The binder covered a helical surface of VspR, a transcriptional regulator from Vibrionaceae. Along this surface, leucine, valine and tyrosine side chains lay among charged lysines, glutamates and an arginine.

The target sequence was: MNRKVPLNQWLYKALIDKEMDGFTVLELRNRLLYATVGVFNKNELRKMLYRQLYQLAERGYLEKRNNQANEKSRYFKTSAFKSVEFISAHRTNLPSAKTGLANSIQQPFIRYISQEKAQSEAELRILLGEVEEYKRVLTHFPAQSALIKPLYDKSKEYSAELLGRVNALSKLESL

The starting design, a helical minibinder of 68 residues, was: NPDKGKESDDTFGPLIQIINIAVQMNEEEEALALAQAHYANRELLTEKKQERLQDLIEKIKERIRAKQ

Co-folded model of the target and the binder:
Amino acid sequence: MNRKVPLNQWLYKALIDKEMDGFTVLELRNRLLYATVGVFNKNELRKMLYRQLYQLAERGYLEKRNNQANEKSRYFKTSAFKSVEFISAHRTNLPSAKTGLANSIQQPFIRYISQEKAQSEAELRILLGEVEEYKRVLTHFPAQSALIKPLYDKSKEYSAELLGRVNALSKLESL
Amino acid sequence: NPDKGKESDDTFGPLIQIINIAVQMNEEEEALALAQAHYANRELLTEKKQERLQDLIEKIKERIRAKQ
Repeated sequence: MNRKVPLNQWLYKALIDKEMDGFTVLELRNRLLYATVGVFNKNELRKMLYRQLYQLAERGYLEKRNNQANEKSRYFKTSAFKSVEFISAHRTNLPSAKTGLANSIQQPFIRYISQEKAQSEAELRILLGEVEEYKRVLTHFPAQSALIKPLYDKSKEYSAELLGRVNALSKLESL
Repeated sequence: NPDKGKESDDTFGPLIQIINIAVQMNEEEEALALAQAHYANRELLTEKKQERLQDLIEKIKERIRAKQ
């Protein structure tokens, strides 16, 4: 096999372009943080990196070593990694125009759904902060219940709207 | 990944906290209605989250009964 080995574009950026070696998943994530703004939230990025690193280790390109003192695993390039030419694998394998067209339609749809869901989840966290503050003020000034309750009720009603939006977007994301 | 398409902690966590605050505000019936409405869409929840939400629903029901 004289063909170039495909490597996930983010792993290519970190391991080839930035020449990282002997890294933890956290160090890899931190190096990629700016490059992946708007593509992954922090949890999605971490999960993607674990999956990619596992696959590279299974194929013999990385060696996972455990640091017994603090349990953080480090990944090291092997001789196999150094002897192979990688190519950034971001849809360079389009032997069919039909596949390219389907991806061009589905990707904007999936991106829109993901962005709208992330926005609604951010609004929900802000709303939780408001509700917690109303509760905290009532702890200090319980006689002000009549003043604060309408604000709390409005925030609670909006939380139901946000949950409805997240539920709908989650159903669309799973299609 | 068996969790693909399931509700994230970024949605479930705030939901549970809002329900708990409603209970702390003595609005148990409204807290129950919100929890039950979310449980009706439980196909979007992992089994662990379904169990946690179901347990919360039963605790709210017990609290309501204790006030009657």

Each mutant was made from the best design so far and compared with it. All structures and outcomes were predictions from a model, and none was tested by experiment.

## Mutant 1: E30L

E30L replaced a glutamate in the binder's second helix with leucine. The starting design could not be placed reliably on the target, so the glutamate's partners were unknown. Once E30L was introduced, the design became a weaker binder in the prediction. Its placement was also uncertain, leaving no contacts to explain the loss, and the edit was dropped.

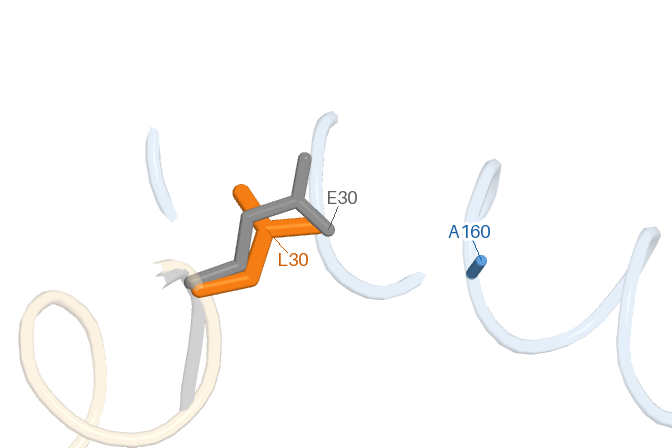
E30L near target Ala160, with the old binder laid onto the new pose (old side chain gray, new one orange, target residues blue). The close-ups each come from a single predicted structure, whose polar contacts are dashed; the text counts only contacts that most of the models share.

## Mutant 2: A22V and N41L

A22V enlarged an alanine in the binder's first helix, and N41L made a position in the second nonpolar. Neither old residue had known contacts. When the pair was tried, modelled binding dropped. No dependable complex emerged to show which edit was responsible, and the starting design was retained.

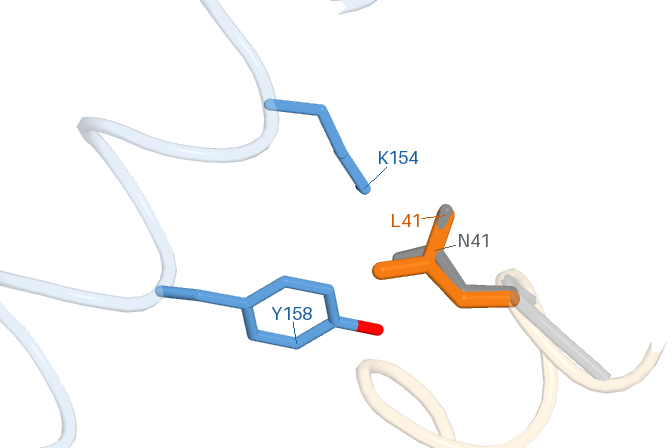
N41L near target Lys154 and Tyr158, with the old binder laid onto the new pose.

## Mutant 3: I18V, E30Q and L44S

I18V shortened a side chain in the binder's first helix, while E30Q removed a charge and L44S a hydrophobic group from the second. The original partners were again unknown. Carrying these edits, the binder was predicted to be impaired relative to the start. Its position remained unresolved, as did the cause, and none of the edits was kept.

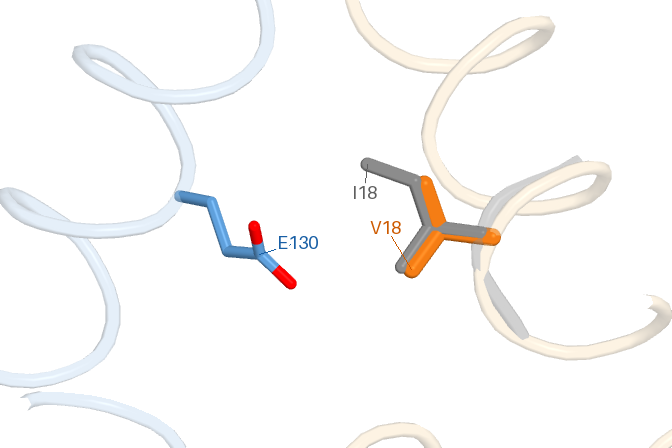
I18V near target Glu130, with the old binder laid onto the new pose.

## Mutant 4: I18L and Q24D

In the binder's first helix, I18L moved a side-chain branch away from the backbone and Q24D added a negative charge, at positions with no established contacts. With these edits, the binder was predicted to grip the target far better, and it became the best design so far.

The complex was now well defined. Binder Leu18 rested against target Leu128, Lys156, Ser159 and Ala160, and binder Asp24 formed a salt bridge with target Lys135. Leucine suits helices better than isoleucine and may have fitted this patch more closely, but its contribution could not be separated from that of the new charge.

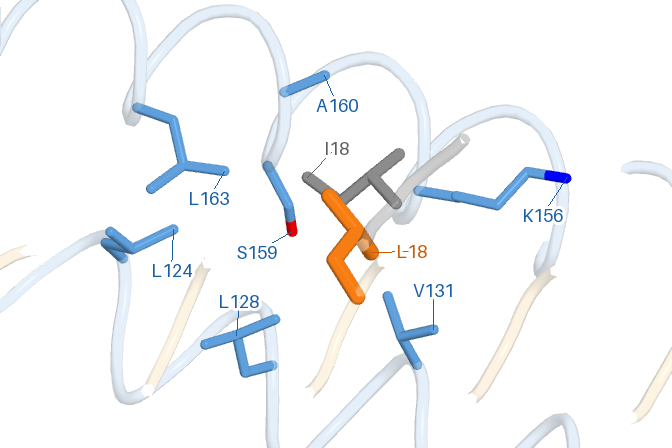
I18L among target Leu128, Lys156, Ser159, Ala160 and their neighbours.

## Mutant 5: K4Y, E27F and N41Q

K4Y changed a binder loop residue with no lasting contact, and N41Q lengthened a second-helix residue hydrogen-bonded to target Lys171. E27F replaced a loop glutamate that, although near target Asp153, formed salt bridges with target Lys149 and Lys156 and a hydrogen bond to Tyr152. This variant was predicted to leave the binder far less able to bind, and it was discarded.

The binder no longer had a reliable placement. Losing the carboxylate between the lysines was a plausible cause, though the other edits may have contributed.

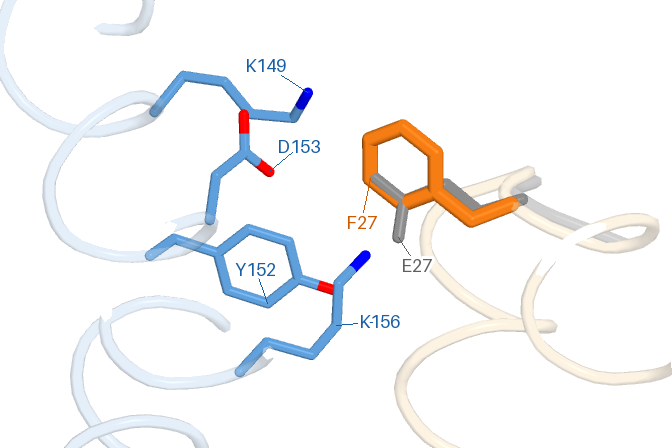
E27F laid onto the earlier design's pose, beside target Lys149, Tyr152, Asp153 and Lys156.

## Mutant 6: P14M

P14M replaced a proline in the binder's first helix that lay against target Leu124 and Leu128. The mutant's modelled complex was tighter than that of the best design so far, and the edit was carried forward.

Binder Met14 kept those contacts and reached target Arg125. Nearby, binder Thr11 gained a hydrogen bond to target Glu121, and binder Asp10 no longer sat close to that like charge. Methionine probably covered more surface while restoring the backbone hydrogen-bond donor that proline lacks.

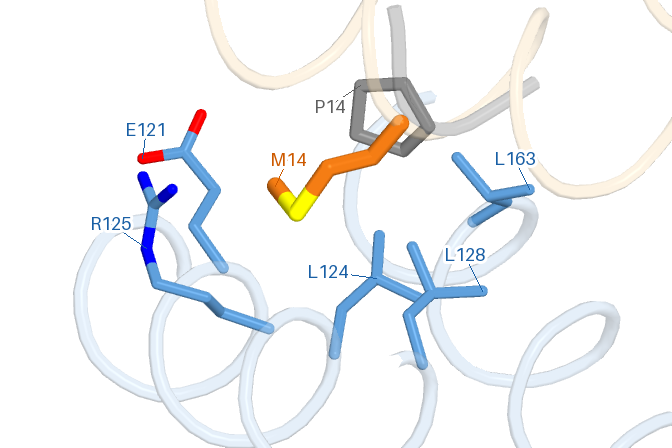
P14M beside target Glu121, Leu124, Arg125, Leu128 and Leu163.

## Mutant 7: S8N, Q17V and L18P

S8N altered a binder loop serine hydrogen-bonded to target Glu121. In the first helix, Q17V removed a glutamine that touched target Leu128 and bonded to Glu132, and L18P replaced the leucine seated by target Leu128 and Ala160. Once these edits were introduced, the design became a far weaker binder by computation, and they were rejected.

No trustworthy complex remained. Proline within the helix likely disturbed both backbone and packing, although its effect was not isolated.

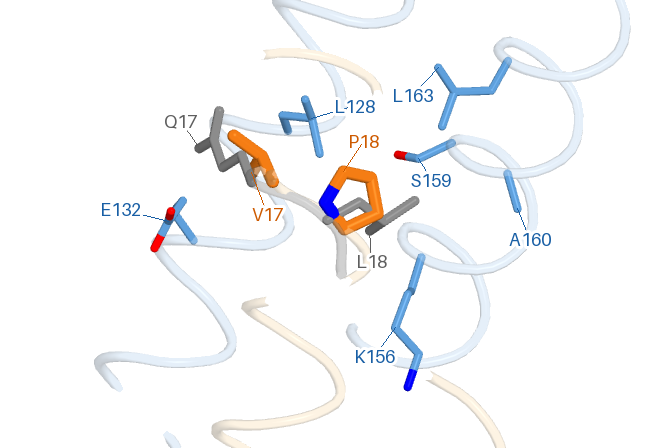
L18P and Q17V laid onto the earlier design's pose, near target Leu128, Glu132, Lys156 and Ala160.

## Mutant 8: L18Y

L18Y put an aromatic ring where binder Leu18 met target Leu128, Lys156, Ser159 and Ala160. When it was tried, binding held about steady, according to the model, and leucine stayed.

Binder Tyr18 kept these partners and added target Leu163. Contacts shifted elsewhere, including loss of the salt bridge from binder Glu27 to target Lys149. The site apparently had room for a ring, with gains and losses cancelling.

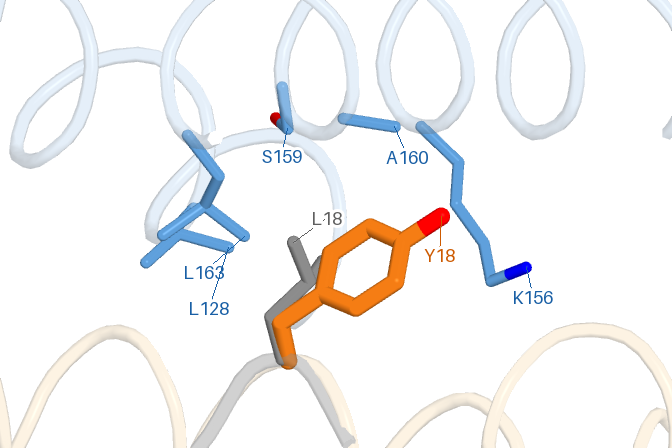
L18Y among target Leu128, Lys156, Ser159, Ala160 and Leu163, with the old binder laid onto the new pose.

## Mutant 9: M14L and Q17R

M14L changed the binder methionine lying across target Leu124, Arg125 and Leu128, and Q17R replaced the glutamine contacting target Leu128 and Glu132. Carrying both, the binder was impaired in predicted binding, so neither was adopted.

Binder Leu14 had the same partners as methionine, while Arg17 formed a salt bridge with target Glu132 but left Leu128. An exposed charge pair may not have repaid the lost packing, or the branched leucine may have fitted less well.

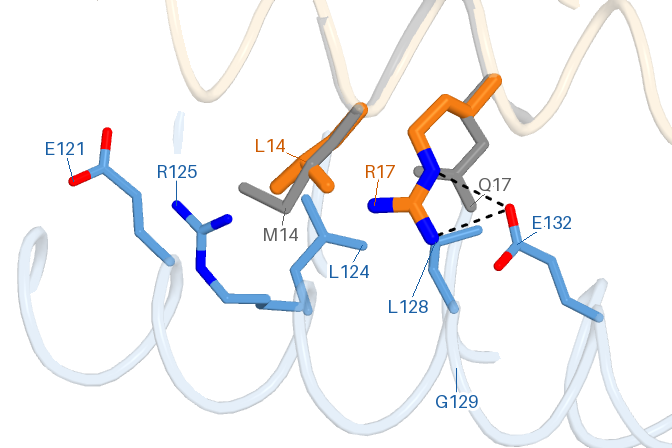
M14L and Q17R facing target Leu124, Arg125, Leu128 and Glu132.

## Mutant 10: E27W

E27W replaced the binder's loop glutamate, which engaged target Lys149, Tyr152 and Lys156. With tryptophan there, the binder was expected to grip the target about the same, and glutamate was retained.

Binder Trp27 lay against target Leu138, Ile148, Lys149 and Tyr152 and hydrogen-bonded to Ser145. This packing, with relief of the repulsion from target Asp153, may have offset the lost salt bridges. Charge was thus dispensable here, suggesting that its loss alone did not explain the mutant containing E27F.

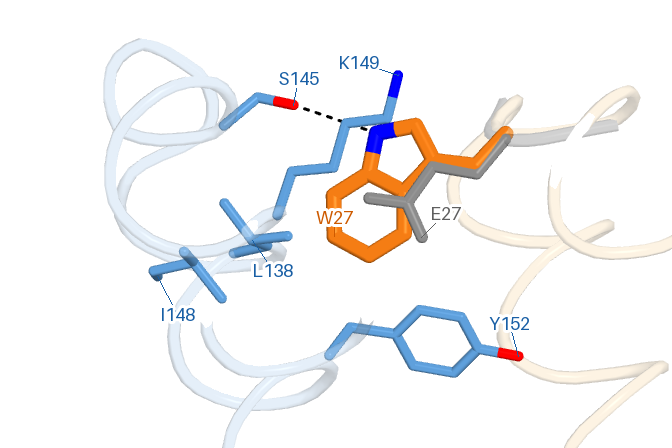
E27W against target Leu138, Ser145, Ile148, Lys149 and Tyr152, with the old binder laid onto the new pose.

## Mutant 11: G5I and L18I

G5I added bulk to a binder loop glycine that grazed target Ser170, Glu173 and Ser174. L18I restored isoleucine at the patch formed by target Leu128, Lys156, Ser159 and Ala160. The variant was computed to leave the binder less able to bind, and it was set aside.

Binder Ile5 touched target Ser174, while binder Ile18 gained target Leu163 but lost Lys156 and Ala160. Binder Ile21 also parted from target Lys135. This agreed with a preference for leucine over isoleucine, although replacing the flexible glycine could also have been costly.

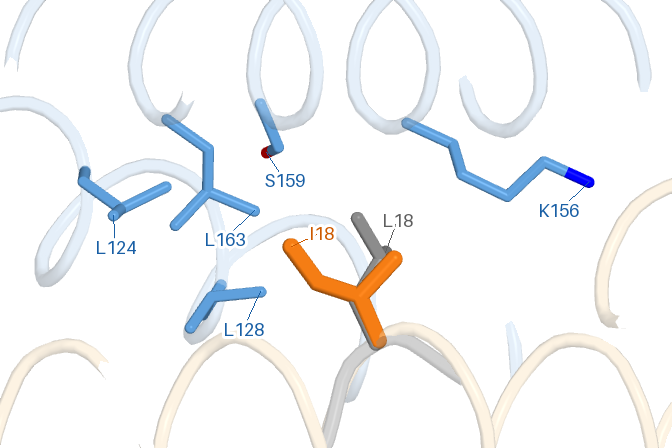
L18I among target Leu124, Leu128, Lys156, Ser159 and Leu163, with the old binder laid onto the new pose.

## Mutant 12: A22M

A22M lengthened an alanine in the binder's first helix that only brushed target Tyr152. The resulting complex was predicted to be tighter than that of the best design so far, and the edit was kept.

Binder Met22 lay against target Lys156, taking over that contact from binder Leu18. Much of a lysine side chain is hydrocarbon, and methionine probably covered a stretch that alanine could not reach.

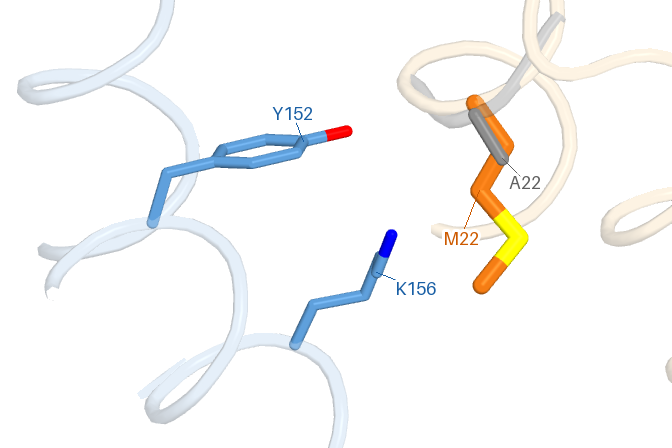
A22M beside target Tyr152 and Lys156.

## Mutant 13: M22V

M22V shortened the binder residue now resting on target Lys156. Once it was introduced, the modelled binder became neither tighter nor weaker, and methionine remained.

Binder Val22 still reached the lysine, so modest nonpolar bulk seemed sufficient. The earlier loss with A22V may therefore have reflected the accompanying N41L or the different background.

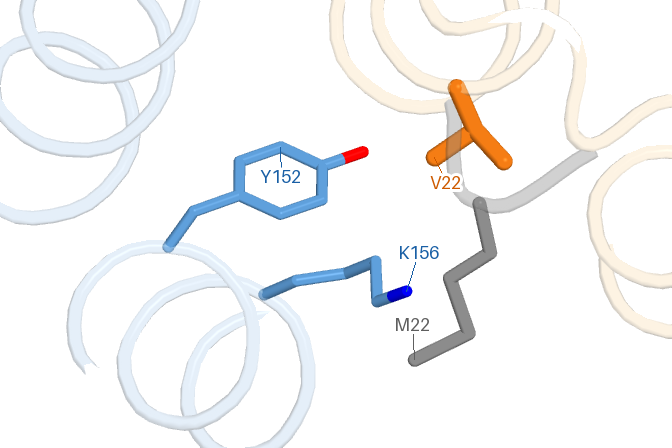
M22V beside target Tyr152 and Lys156.

## Mutant 14: E7P, D24N and E30G

E7P replaced a binder loop glutamate in marginal contact with target Asn167 and Ser170. D24N and E30G removed helical acids that formed salt bridges with target Lys135 and Lys156, respectively. When the three were tried together, computed binding rose, and all were carried forward.

Binder Pro7 settled against target Val166, and binder Lys6 gained a backbone hydrogen bond to target Lys117. Binder Asn24 only skimmed target Lys135, and binder Gly30 had no persistent partner. A stiffer, better-seated loop may have outweighed the lost salt bridges, but no edit was tested alone.

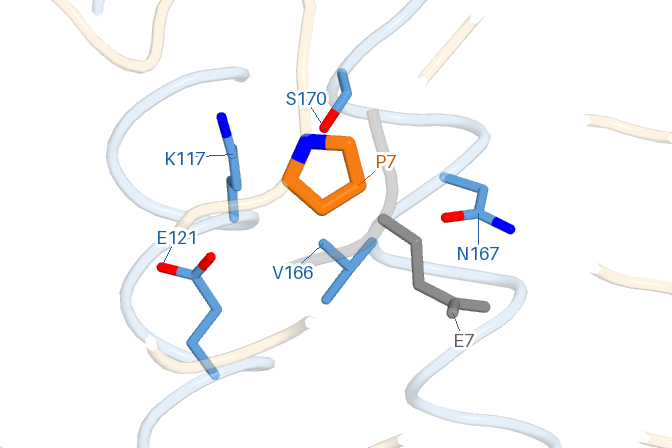
E7P near target Lys117, Glu121, Val166, Asn167 and Ser170.

## Mutant 15: G5N, Q17K and R52V

G5N changed the binder loop glycine, which now had a backbone hydrogen bond to target Glu173. Q17K replaced the glutamine bonded to target Glu132, and R52V altered a third-helix arginine without stable target contacts. Carrying these edits, the binder was greatly impaired in predicted binding, and they were discarded.

Binder Lys17 paired with target Glu132, but binder Asn5 held no partner. Binder Pro7 lost target Val166, and binder Glu43 lost its salt bridge to target Lys171. The loop may have needed glycine's backbone freedom, though the other edits could have shared the blame.

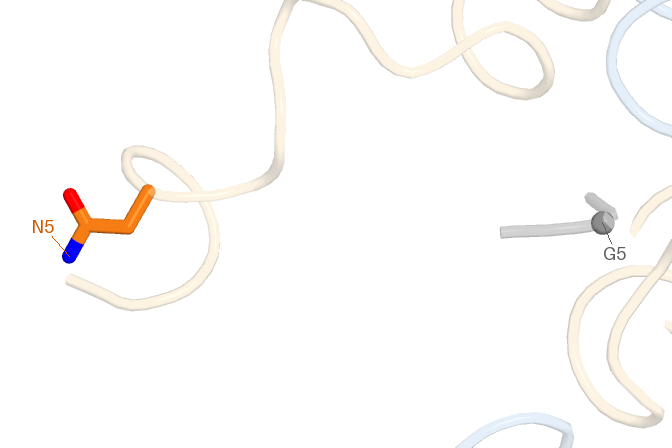
G5N, with the old binder laid onto the new pose and no target residue close enough to be drawn.

## Mutant 16: D10E

D10E lengthened an acid in the binder's first helix that formed a salt bridge with target Arg125. With this edit, the binder's predicted grip was about the same, and aspartate was kept. Binder Glu10 preserved the bridge, suggesting that either length could reach the flexible arginine.

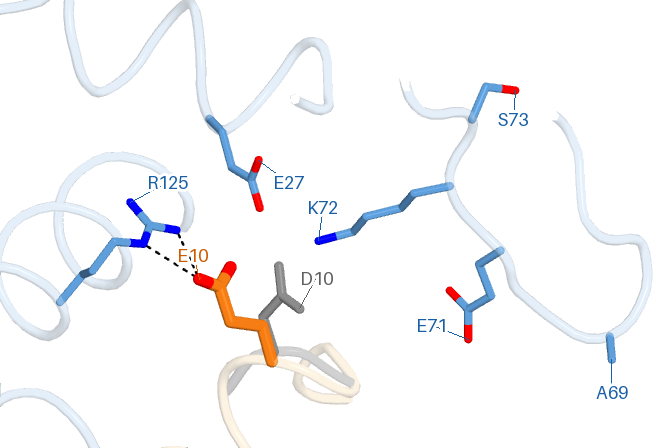
D10E with target Arg125 and the target's Glu27, Ala69, Glu71, Lys72 and Ser73.

## The final design and its interface

The best design overall was mutant 14, which was predicted to bind far better than the start and differed from it by E7P, P14M, I18L, A22M, Q24N and E30G.

Its sequence was: NPDKGKPSDDTFGMLIQLINIMVNMNEEEGALALAQAHYANRELLTEKKQERLQDLIEKIKERIRAKQ

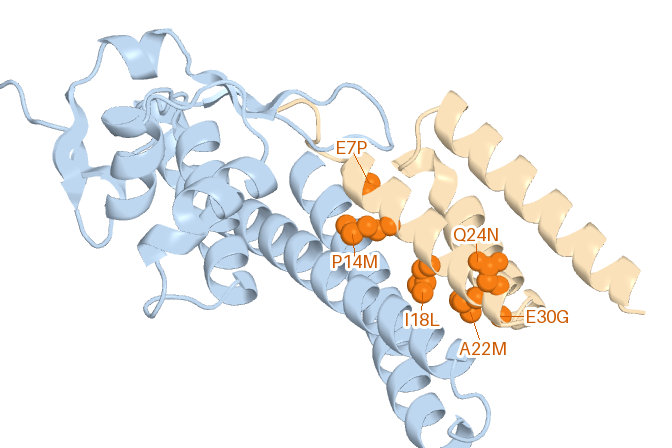
The whole final complex, with the target pale blue, the binder pale orange and side chains that differ from the start as orange spheres.

The predictions favored a nonpolar face on the binder's first helix. This meant methionine at position 14 against target Leu124, Arg125 and Leu128, leucine or tyrosine at 18 against target Leu128, Ser159 and Ala160, and methionine or valine at 22 against target Lys156. Binder Leu15, Ile21 and Met25 extended this face but were never varied.

Around that core, the favored designs had an acid at binder position 10 for target Arg125, glutamine at 17 for target Glu132, and glutamate or tryptophan at 27 beside target Lys149 and Tyr152. Binder Gly5, Pro7 and Ser8 held the opening loop against target Glu173, Val166 and Glu121, while binder His38, Asn41, Glu43 and Leu44 covered the region of target Asn167 and Lys171. Salt bridges from binder positions 24 and 30 appeared expendable.

The predictions argued against proline at binder position 14 and, in the starting background, leucine at 30. Less firmly, because these edits came in combinations, they disfavored proline or β-branched residues at 18, a positive charge at 17, and replacement of binder Gly5 or Asn41.